The target is prefoldin subunit alpha.

Target sequence: MKQEEILAHARMYSQQKQAVEKEVEKLSVSLMELRNSVKTVEELEENAGLVPIGGGAFVHADLHKEKVVIPIGSGYAKEYTPKDADKEISKRIELTENALKKMRGELGKIDEQMARLEKEYRALKKE

Starting nanobody, numbered sequentially along the chain: DVQLVESGGGLVQPGGSLRLSCAASESIFSGNAMAWYRQGPGEQRELVAVILSLGFTTYADSVKGRFTISRDNAKNMVYLLMSNLRPEDTAVYYCNRPFDGPWGQGTQVTVSS

Every structure here, and every judgment of whether a change strengthens, weakens or preserves binding, is computed rather than measured.

The first trial is L52F, in the binder's CDR2. The starting leucine rests against the target's helical residues Q16, E106 and I110. Predicted binding after L52F deteriorates sharply. The variant cannot be placed on the target with confidence, so there are no new contacts to inspect. One plausible reading is that the rigid ring is too bulky for the space leucine occupies. The starting design remains the current lead.

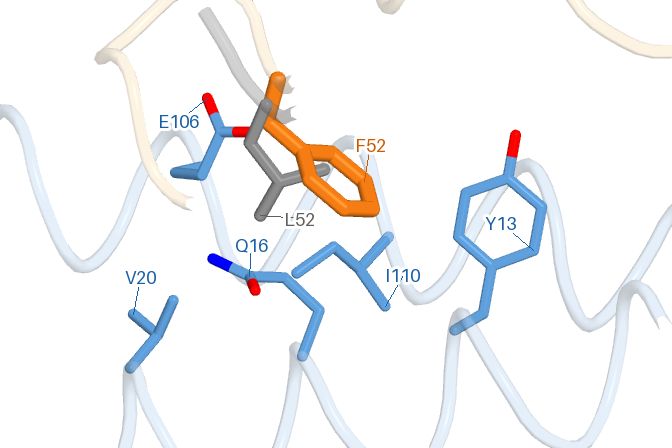
L52F with target Y13, Q16, V20, E106 and I110, showing the old side chain in gray, the new one in orange and the target's residues in blue. Only one of the repeated predictions is pictured each time, with dashes for its possible hydrogen bonds; only those that persist from model to model count as bonds in the text.

Trial 2 is V50T, also in CDR2, where valine touches target M12 and Q16 and has a backbone hydrogen bond with Q16. The computed call on V50T: no real difference. Threonine hydrogen-bonds to Q16, but the valine's packing is gone, as is that of binder Y37 against target H9. A polar contact may be making up for lost nonpolar ones. The replacement is not kept.

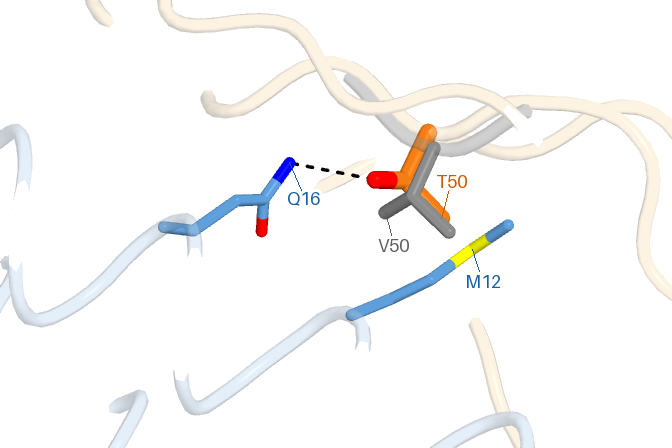
V50T beside target M12 and Q16.

Trial 3 combines L52T with F99Y. Binder L52 sits against target Q16, E106 and I110, while F99, in CDR3, contacts target M1, H9, Y13, Q113 and L117. In the prediction, this pair seems to hurt binding badly. No reliable bound arrangement emerges. Both replacements put a hydroxyl where a nonpolar side chain was packed, which could be costly, but the blame cannot be divided between them. Both are dropped.

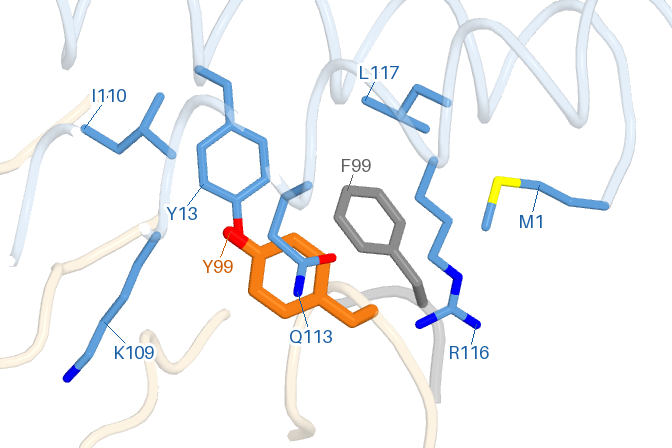
F99Y, with the variant overlaid on the earlier design's pose, among target M1, Y13, Q113, R116 and L117.

Trial 4 pairs V50T with D100W. The valine lies against target M12 and Q16, and the CDR3 aspartate forms a salt bridge with target R116. For this variant, predicted affinity stays about level with the current lead. T50 touches M12 and hydrogen-bonds to Q16, W100 finds no lasting partner, and binder P98 loses contact with target Y13. The salt bridge appears dispensable, at least alongside T50. Neither replacement is adopted.

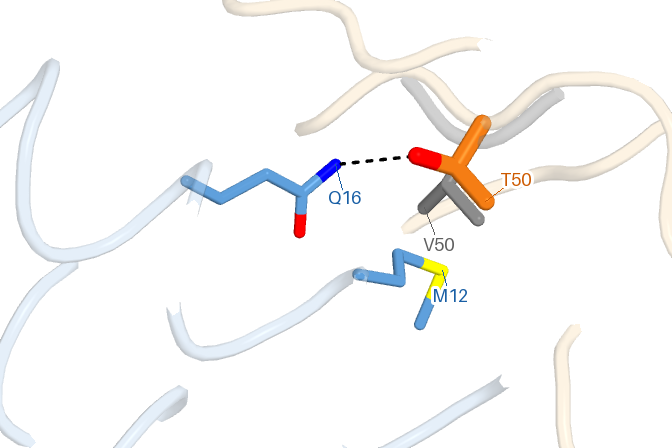
The V50T part of the pair, with target M12 and Q16.

Trial 5 is S53D, at a CDR2 serine that hydrogen-bonds to target E106. Modelled binding after S53D improves. The aspartate sits close to E106, where two negative charges would ordinarily repel, so the contacts do not explain the gain. Attraction to the nearby target K109 is a possibility, although this model shows no salt bridge between them. The S53D design becomes the current lead.

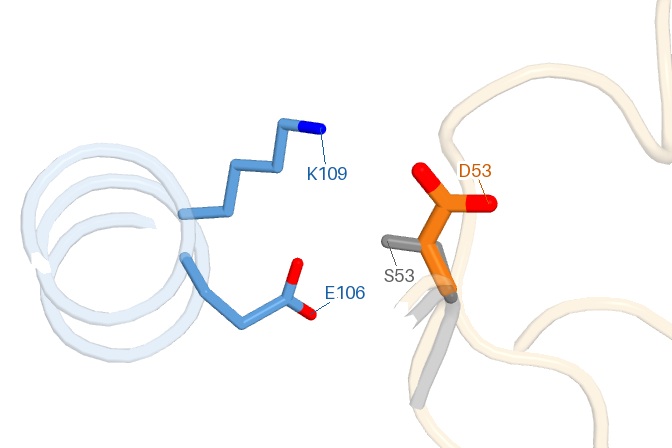
S53D with target E106 and K109.

Trial 6 makes two CDR2 replacements, I51V and Y59M. The isoleucine only grazes target Q16, and the tyrosine only grazes target M12. The computed call on the pair: essentially no difference. The new side chains are just as peripheral, which probably explains why little changes. The current lead keeps I51 and Y59.

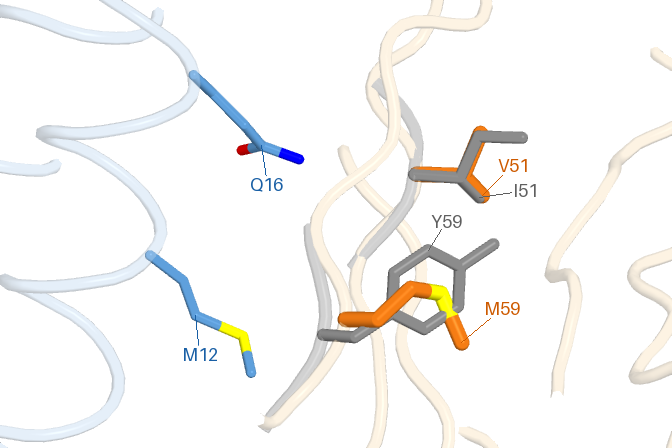
Y59M and I51V with target M12 and Q16.

Trial 7 is F56M. This CDR2 phenylalanine lies across target A19, V20, E23 and M103 and has a backbone hydrogen bond with target Q16. Going by the model, F56M seems to hurt binding severely. The variant has no trustworthy placement on the target. Methionine is hydrophobic too, so the likely lesson is that this patch needs the broad, rigid face of a ring, which a flexible chain cannot supply. F56 stays.

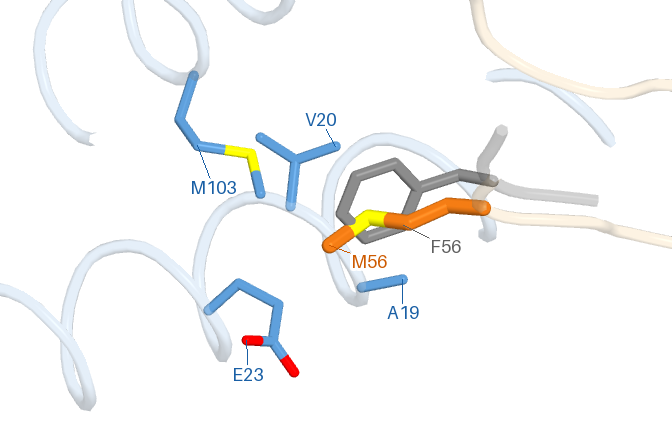
F56M with target A19, V20, E23 and M103.

Trial 8 is F99L, in CDR3. In the current lead, the phenylalanine touches target M1, H9, Y13, Q113, R116 and L117. For the F99L variant, expected affinity rises. Leucine keeps all of those partners except Y13, which also loses its contact with binder P98. Since the gain comes without new partners, a smaller aliphatic side chain may simply settle more comfortably between these helices. F99L joins S53D in the current lead.

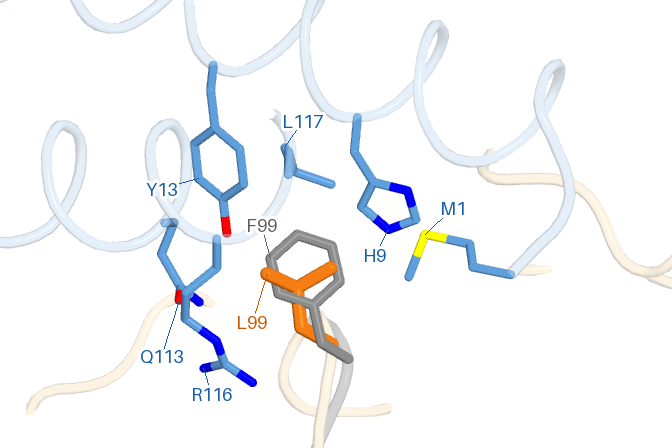
F99L among target M1, H9, Y13, Q113, R116 and L117.

Trial 9 combines V50T and T58A in CDR2. Binder V50 contacts target M12 and Q16, while T58 touches target M12, Q15 and Q16 and hydrogen-bonds to Q16. Predicted binding after the double replacement improves. T50 rests on M12 and hydrogen-bonds to Q16, A58 still touches M12 and Q16, and binder P98 now meets target H9. Threonine 50 may take over as the polar partner of Q16 while alanine allows a closer fit. V50T alone is neutral in the starting design, but T58A is not tested by itself, so the credit belongs to the pair. Both are carried forward.

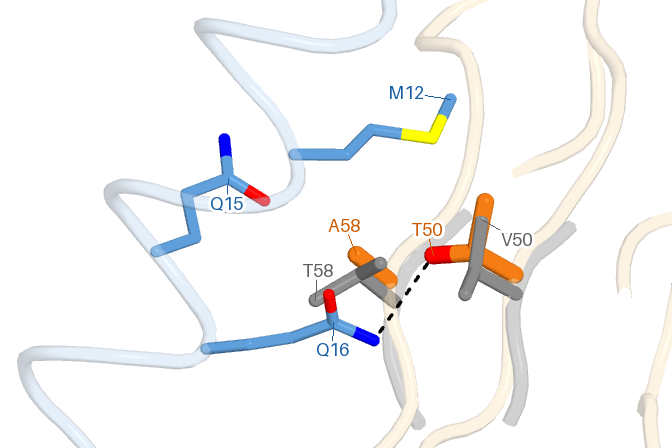
T58A and V50T with target M12, Q15 and Q16.

Trial 10 is L52S. In the current lead, this CDR2 leucine nestles among target Y13, Q16, E106 and I110. The computed call on L52S: worse. Serine hydrogen-bonds to E106 but gives up the leucine's packing. Binder A58 also shifts from target Q16 to Q15, and binder P98 leaves target H9. A hydrogen bond apparently does not repay the loss of a well-fitted hydrophobic side chain, and L52 is retained.

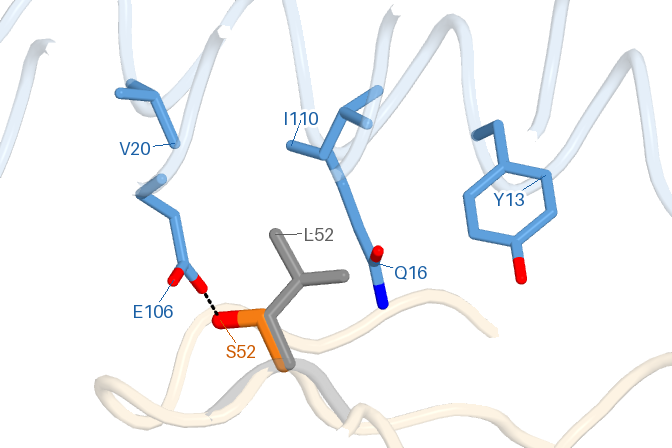
L52S with target Y13, Q16, V20, E106 and I110.

Trial 11 is T50M, replacing the CDR2 threonine that touches target M12 and hydrogen-bonds to target Q16. On the prediction, T50M seems binding-neutral. Methionine reaches target Y13 as well as M12 and Q16, and has a backbone hydrogen bond with Q16, while binder P98 loses target H9. The extra packing may roughly balance what is given up. The current lead keeps T50.

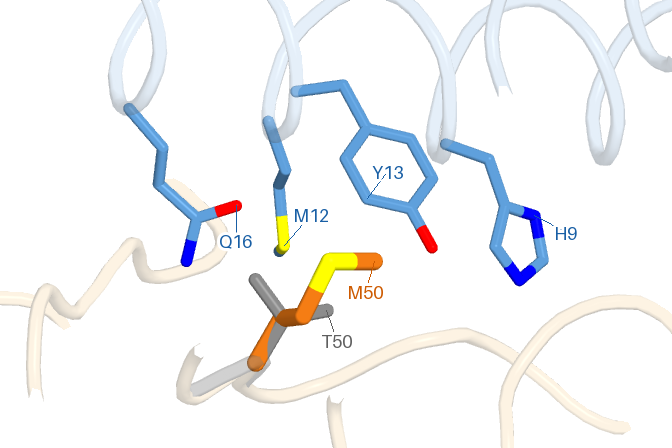
T50M with target H9, M12, Y13 and Q16.

Trial 12 is T57Q, at a CDR2 position that hardly reaches target Q16. For the T57Q variant, modelled affinity stays about level. The longer glutamine makes no more than the same glancing contact, which suggests that this side chain contributes little to the interface. It is not taken forward.

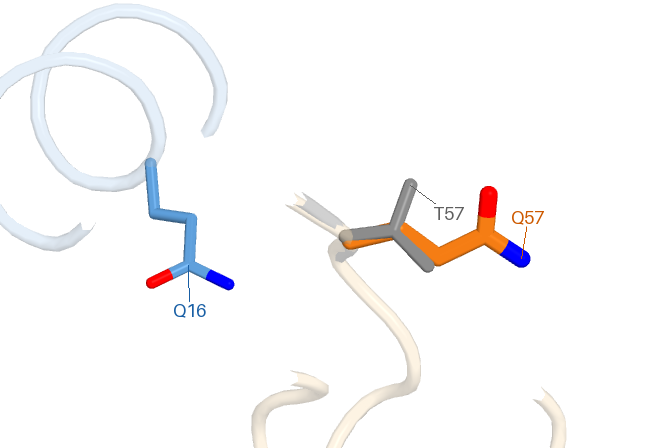
T57Q near target Q16.

Trial 13 is L54F. This CDR2 leucine leans on target K102, M103 and E106, with a backbone hydrogen bond to E106. Predicted binding after L54F deteriorates. Phenylalanine touches the same residues, but the hydrogen bond disappears, and a new salt bridge from binder framework R45 to target E5 does not rescue the design. The larger ring may push the loop's backbone out of position. L54 stays.

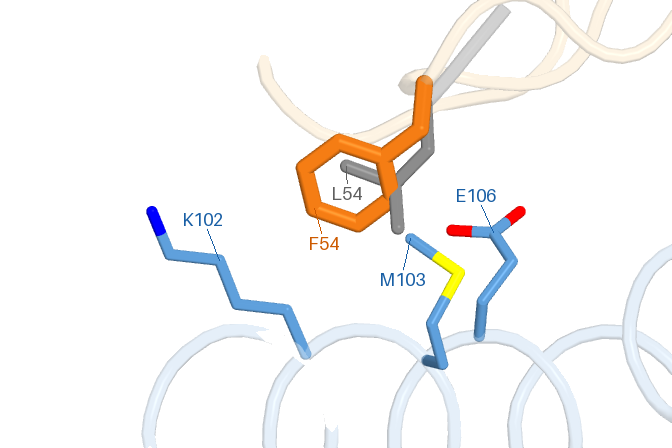
L54F with target K102, M103 and E106.

Trial 14 is L52K, again at the leucine surrounded by target Y13, Q16, E106 and I110. The computed call on L52K: far worse. Lysine still touches Q16, E106 and I110 and forms a salt bridge with E106, but it loses Y13. The backbone hydrogen bonds from binder G31 to target K109 and from binder D53 to target E106 also vanish, along with the contact of binder L54 with target M103. Fitting a long, charged side chain here probably disturbs the surrounding loops at a cost that the salt bridge cannot cover. The current lead is unchanged.

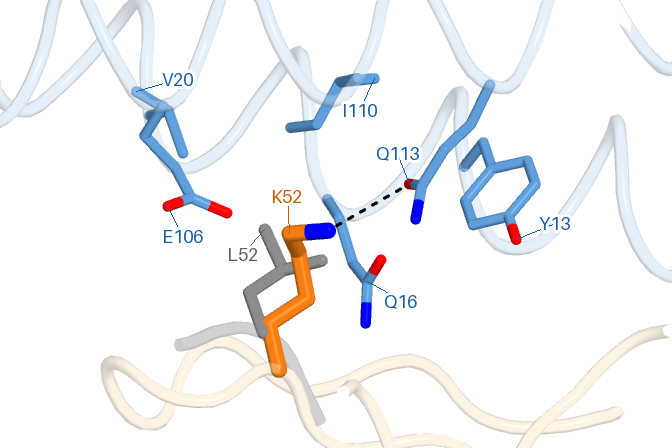
L52K among target Y13, Q16, V20, E106, I110 and Q113.

Trial 15 is Y59F, which removes the hydroxyl from a CDR2 tyrosine that just brushes target M12. In the model, Y59F seems binding-neutral. Phenylalanine brushes M12 in the same way, consistent with a position at the margin of the interface. Y59 is kept.

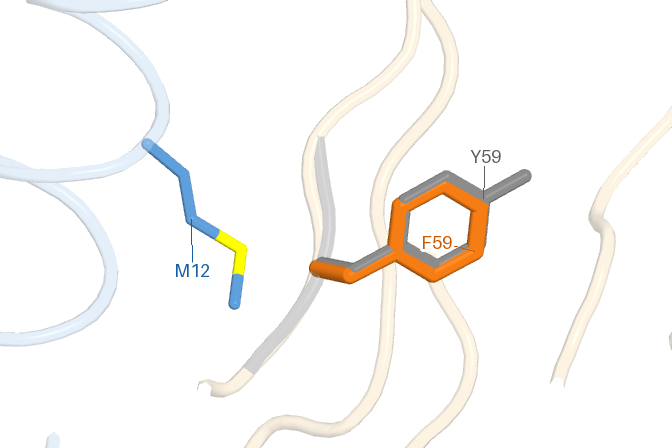
Y59F near target M12.

Trial 16 makes L52F in the current lead, where the leucine contacts target Y13, Q16, E106 and I110. For this variant, predicted affinity falls steeply. The ring keeps those partners and also reaches target K109 and Q113. In CDR3, binder L99 gains a backbone hydrogen bond with target R116 but loses Q113, binder P98 leaves target H9, and the salt bridge from binder D100 to R116 breaks. The ring seems to win its extra contacts by crowding the site and displacing CDR3. Leucine stays.

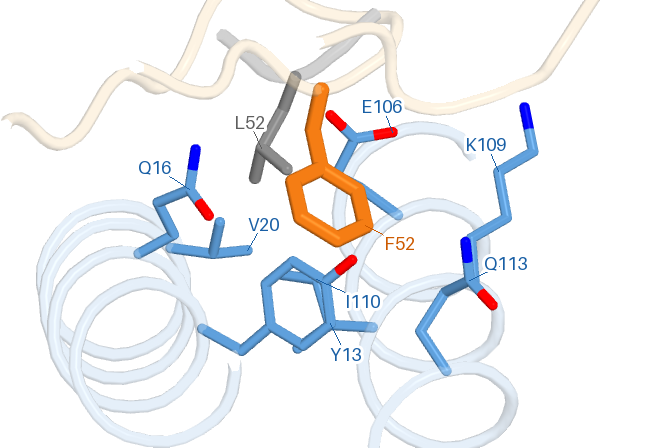
L52F among target Y13, Q16, E106, K109, I110 and Q113.

The best design overall comes from trial 9 and carries V50T, S53D, T58A and F99L. It is predicted to bind far better than the starting nanobody, and its interface is modelled with confidence.

Final sequence: DVQLVESGGGLVQPGGSLRLSCAASESIFSGNAMAWYRQGPGEQRELVATILDLGFTAYADSVKGRFTISRDNAKNMVYLLMSNLRPEDTAVYYCNRPLDGPWGQGTQVTVSS

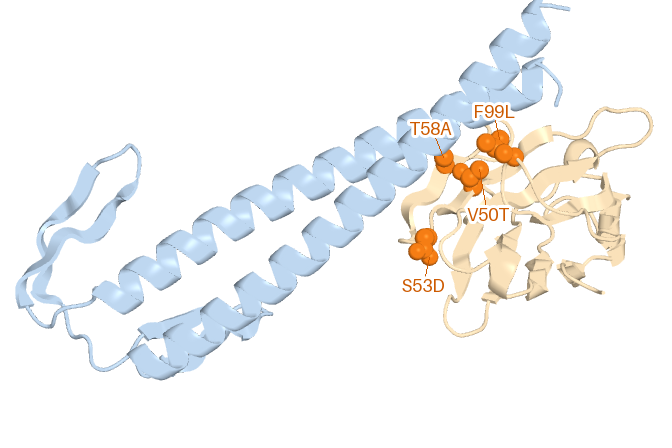
The whole final complex, with the target in pale blue, the binder in pale orange and the side chains that differ from the start as orange spheres.

Against this target, the predictions favor hydrophobic side chains of closely matched size laid along its helices. In the binder's CDR2, that means leucine at 52 against target Y13, Q16, E106 and I110, leucine at 54 against target K102, M103 and E106, and phenylalanine at 56 over target A19, V20, E23 and M103. In CDR3, leucine is preferred to phenylalanine at 99, facing target M1, H9, Q113, R116 and L117. Binder G31 in CDR1 and Y37, Q44 and L47 in the framework also make contact, though no trial varies them.

Around that core, the predictions favor threonine at binder position 50 together with alanine at 58, by target M12 and Q16. They also favor aspartate at 53, which in the final model forms a salt bridge with target K109 and a backbone hydrogen bond with target E106 despite the like charge. Binder positions 51, 57, 59 and 100 tolerate the replacements tried, with no predicted gain. The things to avoid are an aromatic, charged or small polar residue at 52, a bulky ring at 54, and a flexible chain in place of the ring at 56. An added contact or salt bridge is not expected to help when it costs the neighboring residues their fit.